The target is SH3 domain-binding glutamic acid-rich-like protein 3 from Clupeocephala.

Target sequence: MRKGTARSDNIQPVSTPKLFAVSDLRKTPKKVKSQQAEVMRILESKSIKYELIDISVGGAVRDEMRSKSGNPTAIPPQIFNEDQYCGNYDMFSEAVEADTVEQFLKIA

Starting binder sequence: NMTPLEKRLKRVKKMRKILTKLVQLTQKYKKNGKMSPSTADTTIAALQKIFNKVEDEEWELEEKLQ

Predicted structure:
């Protein structure tokens, strides 16, 4: 039986995780670079499709990330499913260690 | 031997981290009732404005030092 994923044929999951990150790596602090790259690496290794939301396009997107996470000083990466906040890098890392990434992303 | 720009970047990172901790503390005080919501929200807004300026400078310095 096929499970719905972002890439499954003829099955479109209701939600796709959103990753707020920075595509302009020349300005990006090293900690942010390494953390967002680790999130992407793990999601891709698990064949989990995600939508990248680039906060370097403007302050409005950065403000959205901070408002919706409930953290006025949030830094990328920040992970959402639809408008539901999943967590930051530390919370994602904990989910990886517990092997609960799909539950963390609210796709399981 | 750190250049003046590198020294500034280190200082700006420290300011950002301190501002993050102050916002977190203010949110904690709002949640546990040690600070009124009105005072906490005003304080967070002021800290966030400073945080945004410090963050913008940090990222500009990172670019200059590439």
């Amino acid at each position: 039986m096929r499970k719905g994923t972002a890439r499954s044929d003829n099955i479109q999951p209701v939600s796709t995780p959103k990753l707020f990150a920075v595509s302009d790596l020349r300005k990006t602090p090293k900690k942010v670079k390494s953390q967002q790259a680790e999130v992407m690496r793990i999601l891709e290794s698990k064949s989990i499709k995600y939508e990248l939301i680039d906060i370097s396009v403007g302050g409005a997107v950065r403000d959205e990330m901070r408002s919706k996470s409930g953290n006025p000083t949030a830094i990328p990466p920040q992970i959402f499913n639809e408008d539901q906040y999943c967590g930051n890098y530390d919370m994602f890392s904990e989910a990886v260690e517990a092997d609960t990434v799909e539950q963390f992303l609210k796709i399981a | 031997n750190m250049t003046p720009l590198e020294k500034r970047l280190k200082r700006v990172k420290k300011m950002r981290k301190i501002l993050t901790k102050l916002v977190q503390l203010t949110q904690k005080y709002k949640k546990n009732g040690k600070m009124s919501p009105s005072t906490a929200d005003t304080t967070i807004a002021a800290l966030q404005k400073i945080f945004n300026k410090v963050e913008d400078e940090e990222w500009e310095l990172e670019e200059k030092l590439q």

All structures and binding effects described here were predicted by computation, and none was measured.

## Candidate 1: W59I

The starting design served as the first template. Its Trp59, in helix 2, lay against target residues Val22, Lys27 and Pro29. Replacing it with isoleucine was predicted to weaken binding. Ile59 reached only Lys27, and the binder's Gln66 stopped packing against target Arg26. The smaller side chain probably covered this loop less well than the broad indole ring.

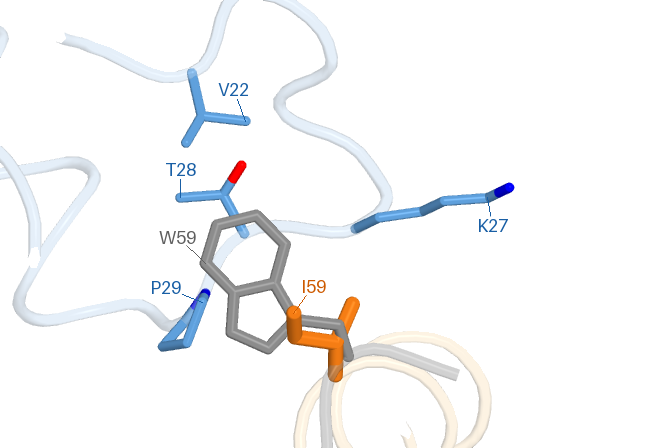
W59I beside target Val22, Lys27, Thr28 and Pro29, with the old side chain gray, the new one orange and target residues blue. Only one of the repeated predictions is pictured each time, with dashes for its possible hydrogen bonds; the text goes by what most predictions agree on, which may be fewer bonds.

## Candidate 2: W59F

The same tryptophan, resting on target Val22, Lys27 and Pro29, became phenylalanine. This candidate was expected to be a much weaker binder, and it could not be placed reliably on the target. An aromatic ring alone was apparently not enough, although the contacts did not explain why phenylalanine fared worse than isoleucine.

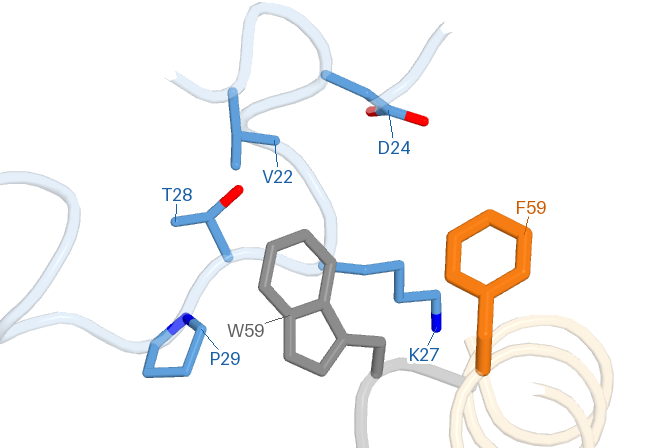
W59F with target Val22, Asp24, Lys27, Thr28 and Pro29.

## Candidate 3: E62D

E62D shortened a helix 2 side chain that leaned on target Pro29. The mutation was predicted to be harmful. Asp62 still touched Pro29, but the binder's Gln48 lost its packing on target Pro72, and its Gln66 traded packing on Arg26 for a hydrogen bond to the Thr28 backbone. Removing one methylene may have shifted how the whole helix sat.

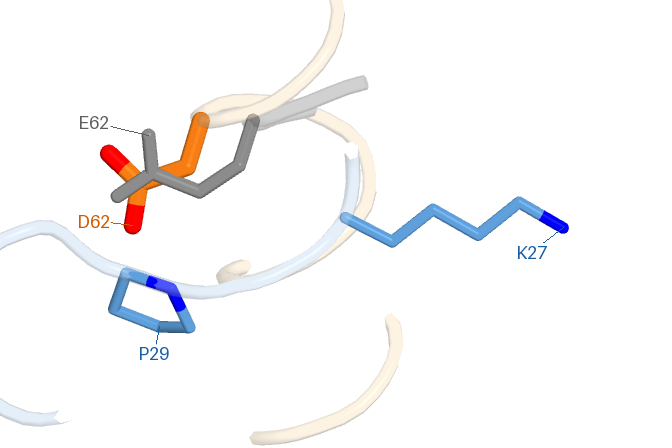
E62D near target Lys27 and Pro29.

## Candidate 4: E55W and E63K

Two helix 2 glutamates changed together: Glu55, which formed salt bridges with target Arg62 and Arg66, and Glu63, which packed against target Lys27. Predicted binding was far weaker, with no dependable bound arrangement. Tryptophan may have been too bulky, or the new lysine may have been repelled by the basic target loop, but the two effects could not be separated.

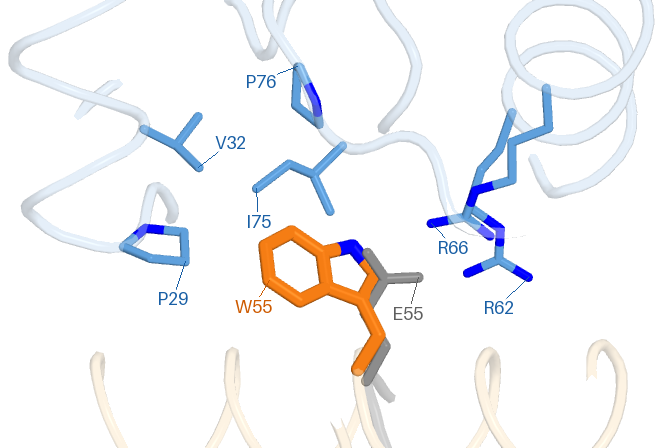
E55W among target Pro29, Val32, Arg62, Arg66, Ile75 and Pro76.

## Candidate 5: Q48N

The binder's Gln48, in helix 2, packed on target Pro72 and hydrogen-bonded to its backbone. With asparagine there, the candidate was predicted to bind much worse, and its position on the target was uncertain. Asparagine kept the amide on a shorter stalk, which suggested that reach mattered for this hydrogen bond.

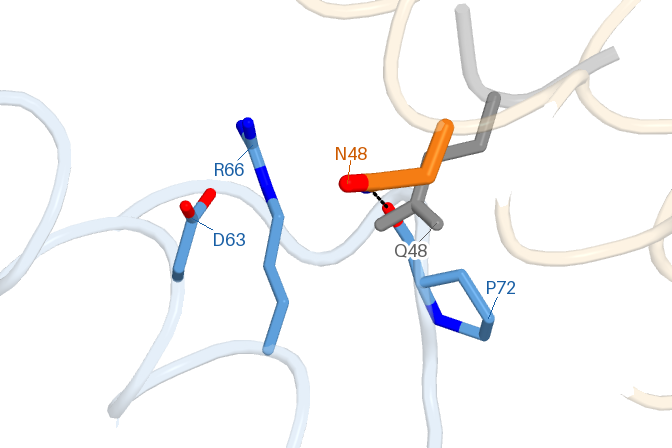
Q48N with target Asp63, Arg66 and Pro72.

## Candidate 6: F51L

F51L replaced a helix 2 ring that lay against target Arg66 and Thr73. It was predicted to be strongly deleterious, and no convincing complex emerged. Leucine preserved hydrophobicity, but probably could not supply the flat face that phenylalanine presented to these residues.

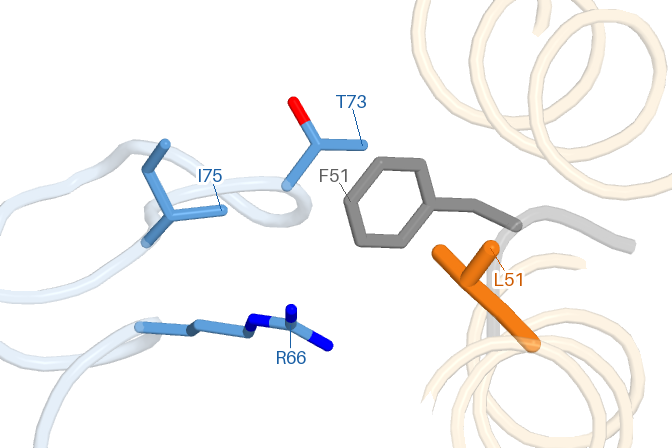
F51L beside target Arg66, Thr73 and Ile75.

## Candidate 7: Q48S

Serine was next to replace Gln48, the binder's hydrogen-bond donor to the backbone of target Pro72. The result was expected to be a weaker binder. Ser48 only grazed Pro72, while packing on target Arg26 passed from the binder's Gln66 to its Glu63. Serine was probably too short to make the bond, though it was unclear why it cost less than asparagine.

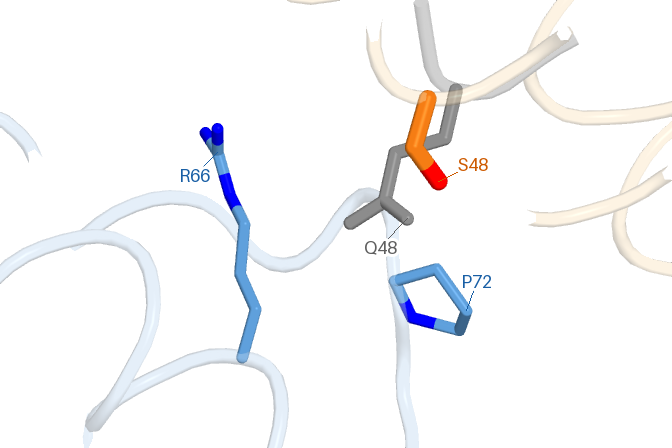
Q48S near target Arg66 and Pro72.

## Candidate 8: D56W

Asp56, in the binder's helix 2, formed a salt bridge with target Arg62. Its mutation to tryptophan was predicted to be very harmful. Trp56 merely brushed target Lys27, and the neighboring Glu55 also lost its bridge to Arg62. The large ring seemed to disrupt the pairing with this arginine while finding little surface to cover in return.

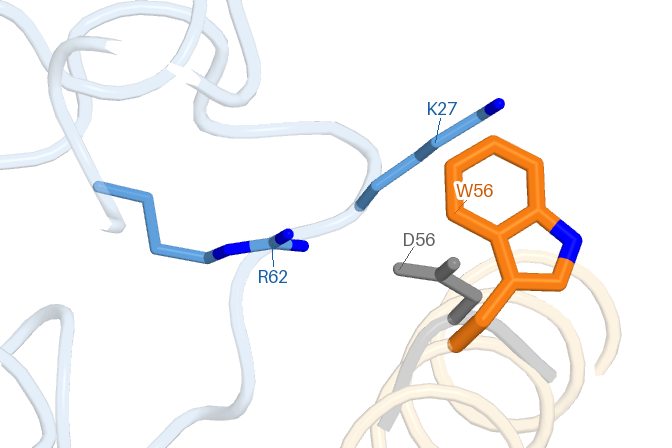
D56W with target Lys27 and Arg62.

## Candidate 9: E55L

E55L put leucine in place of the helix 2 glutamate that bridged target Arg62 and Arg66. Predicted binding was stronger, and this candidate became the template. Leu55 gave up both salt bridges and packed against target Ile75. Exposed ion pairs often contribute little once the cost of shedding water is paid, so covering a hydrophobic side chain was plausibly the better use of this position.

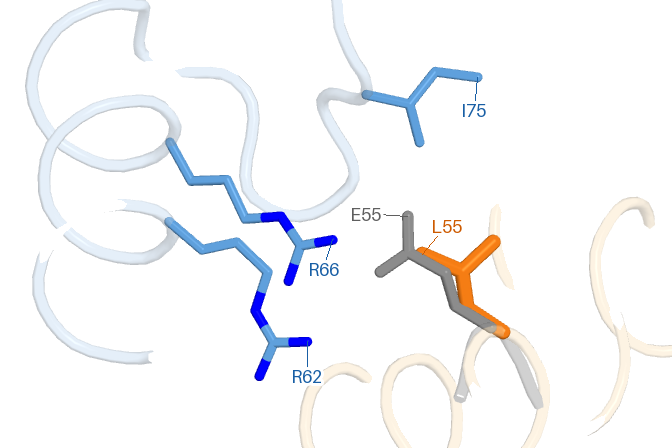
E55L beside target Arg62, Arg66 and Ile75.

## Candidate 10: V23I and Q48V

This candidate changed Val23 in helix 1, which touched target Pro72 and Thr73, along with Gln48, which packed and hydrogen-bonded at Pro72. It was predicted to bind worse than the new template. Ile23 kept only Pro72, and Val48 made scant contact with Arg66 and Pro72. The binder also lost the hydrogen bond from Gln27 to the target's Gly70 backbone and the packing of Phe51 on Arg66, although its Gln66 picked up Lys30. A looser hold on the Pro72 loop was the likely cause, but neither mutation could be blamed individually.

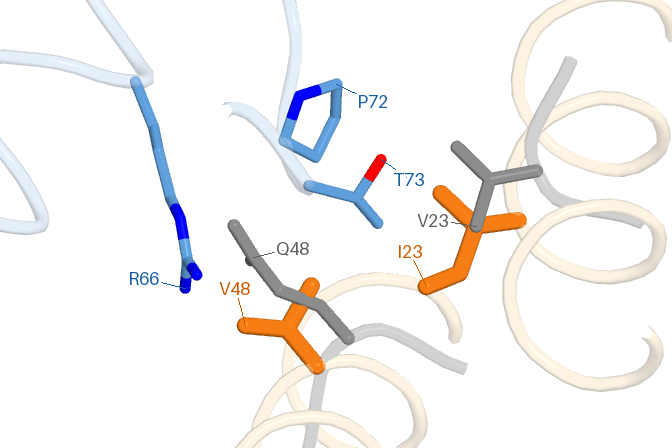
V23I and Q48V with target Arg66, Pro72 and Thr73.

## Candidate 11: W59I

W59I was tried again, now in the Leu55 template, where Trp59 rested on target Val22 and Pro29. This time it was predicted to be roughly neutral, and the template kept its tryptophan. Ile59 packed on Lys27 and Pro29. The binder's Glu62 gained a hydrogen bond to the target's Lys30 backbone, while its Glu63 left Lys27. These adjustments may have offset the smaller side chain, so the cost of a mutation appeared to depend on its neighbors.

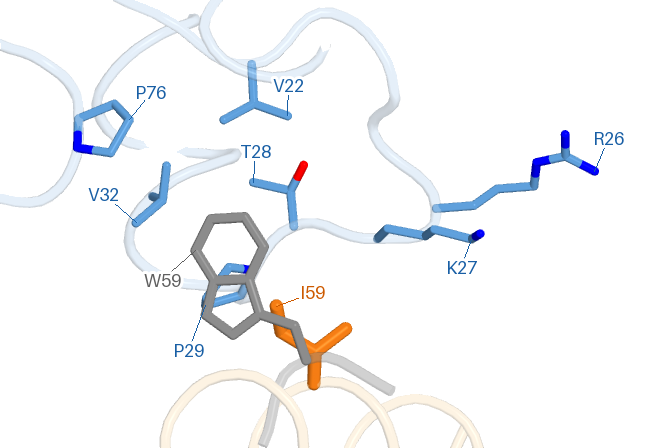
W59I among target Val22, Arg26, Lys27, Thr28, Pro29, Val32 and Pro76.

## Candidate 12: N52D and E63N

In helix 2, Asn52 hydrogen-bonded to target Arg66, and Glu63 packed on target Lys27. Changing them to aspartate and asparagine, respectively, was predicted to be beneficial, and both mutations entered the template. Asp52 formed salt bridges with Arg62 and Arg66. Asn63 only skimmed the target loop from Arg26 to Pro29, and the binder's Phe51 lost contact with Arg66. Engaging both arginines was a plausible source of the gain, but neither mutation was tested alone.

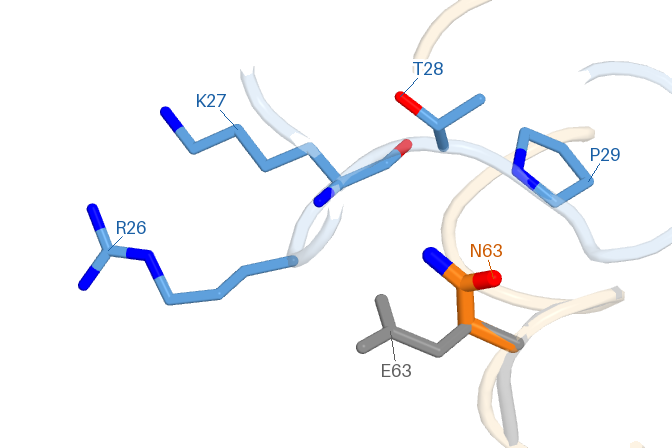
E63N near target Arg26, Lys27, Thr28 and Pro29, with the old binder laid onto the new pose.

## Candidate 13: F51M

The template's Phe51 now packed against target Thr73 and Ile75. Methionine at this position was predicted to make binding far weaker, and the model gave no trustworthy placement. A flexible chain, though similar in size, probably could not stand in for a rigid ring.

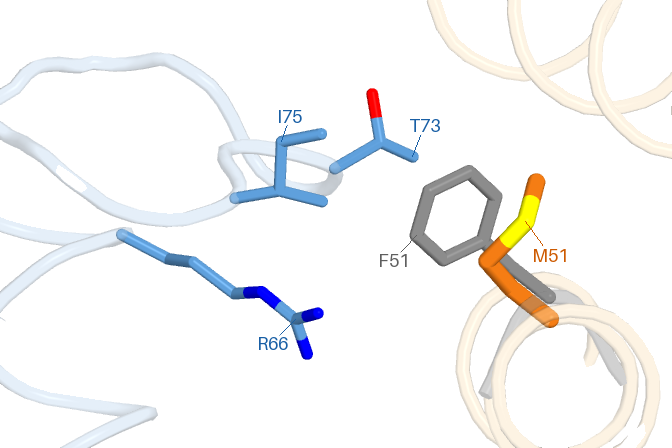
F51M with target Arg66, Thr73 and Ile75, the variant laid onto the earlier design's pose.

## Candidate 14: F51L

Leucine was retested in place of Phe51, against the ring's current partners, target Thr73 and Ile75. The candidate was again expected to be a much weaker binder and had no well-defined position on the target. With the same result in two templates, and a matching one for methionine, the site appeared to need aromatic shape as well as hydrophobicity.

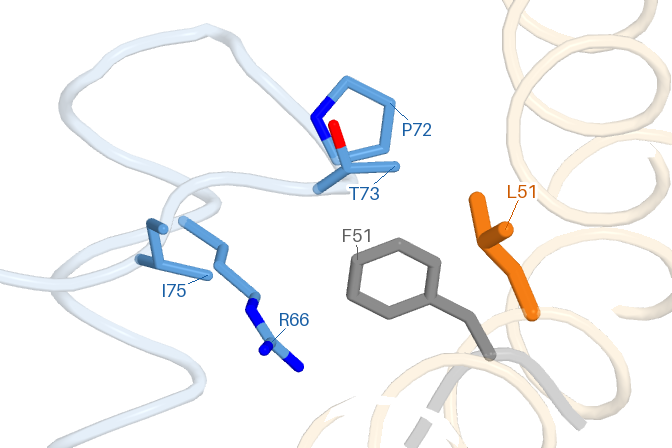
F51L beside target Arg66, Pro72, Thr73 and Ile75.

## Candidate 15: Q27S and E62Y

These mutations replaced Gln27 in helix 1, which packed on target Pro72, and Glu62 in helix 2, which packed on target Pro29. Together they were predicted to be highly deleterious. Ser27 made no lasting contact with the target, whereas Tyr62 lay against Pro29 and Lys30 and hydrogen-bonded to the Lys30 backbone. Losing the glutamine may have outweighed those additions, but the tyrosine could itself have been unfavorable.

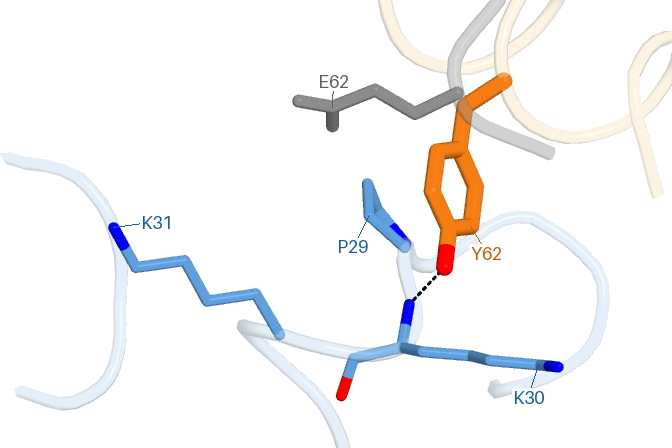
E62Y with target Pro29, Lys30 and Lys31.

## Candidate 16: D52Q

D52Q exchanged the helix 2 aspartate that bridged target Arg62 and Arg66 for a longer, uncharged side chain. The mutation was predicted to be helpful and was carried into the template. Gln52 hydrogen-bonded to both arginines and packed along Arg62, and the binder's Phe51 regained Arg66. A negative charge was thus not required here, and the extra length probably let polar bonding coexist with closer packing.

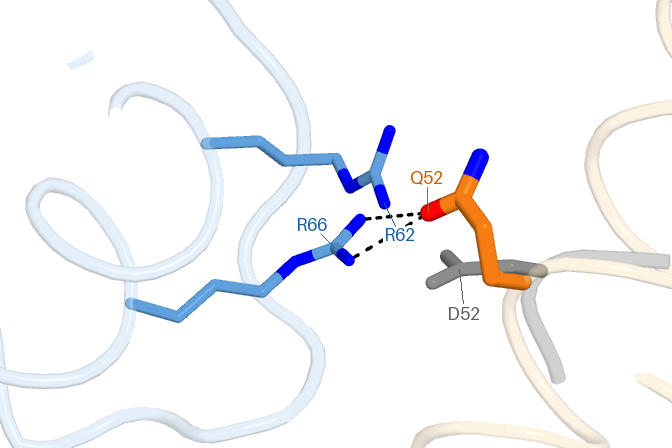
D52Q beside target Arg62 and Arg66.

## Candidate 17: Q48D

Aspartate replaced the binder's Gln48, which still packed on target Pro72 and bonded to its backbone. This candidate was predicted to bind far worse, and no credible bound structure was found. Aspartate was shorter, like every other replacement tried here, and its carboxylate could not donate a hydrogen bond to a backbone carbonyl. Both features probably counted against it.

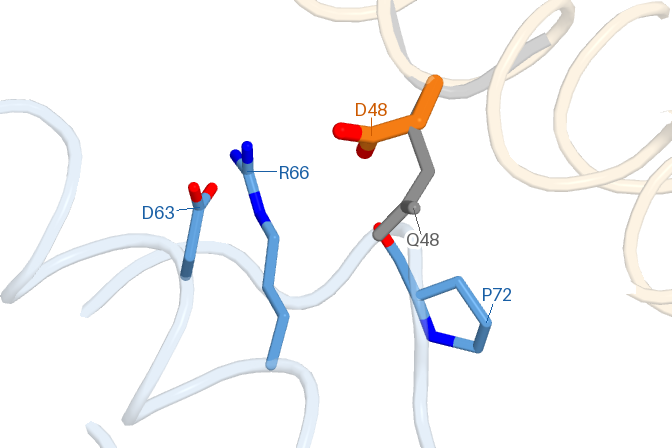
Q48D with target Asp63, Arg66 and Pro72, the variant laid onto the earlier design's pose.

## The final design

The best design was candidate 16, which differed from the start by E55L, E63N and N52Q, the last reached by way of aspartate. It was predicted to bind far better than the starting design, with a confidently modelled interface.

Final binder sequence: NMTPLEKRLKRVKKMRKILTKLVQLTQKYKKNGKMSPSTADTTIAALQKIFQKVLDEEWELENKLQ

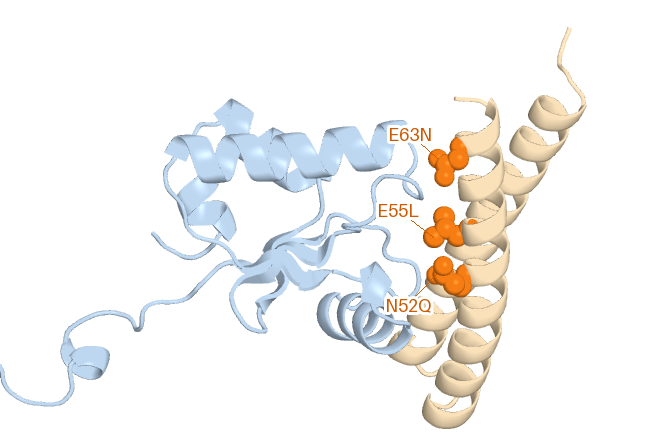
The final complex, with the target pale blue, the binder pale orange and the side chains that differ from the start shown as orange spheres.

## What the predictions favored

Around the target's Pro72 loop, the predictions favored a long, neutral amide at binder position 48, able to reach the backbone. Asparagine, serine and aspartate all weakened predicted binding. The binder's Val23 and Ile44 also packed on Pro72, and its Gln27 bonded to the Gly70 backbone, though none of these was varied alone.

In the middle of the interface, the predictions favored phenylalanine at binder position 51, against target Arg66, Thr73 and Ile75, and rejected leucine and methionine. Position 55 did best with a medium-sized hydrophobic residue, leucine, on Ile75. Target Arg62 and Arg66 were best served by a long polar side chain, glutamine, at position 52. At both 52 and 55, an uncharged residue outperformed an acidic one despite the nearby arginines.

Toward the end of helix 2, tryptophan remained the safest choice at position 59, finally covering target Val22, Thr28, Pro29, Val32 and Pro76. Isoleucine matched it in only one template, and phenylalanine was strongly disfavored. Glutamate was preferred to aspartate at 62, beside Pro29, while the separate value of Asn63 stayed unknown. The predictions argued against tryptophan at 56 and, above all, against shortening Gln48 or removing the ring of Phe51.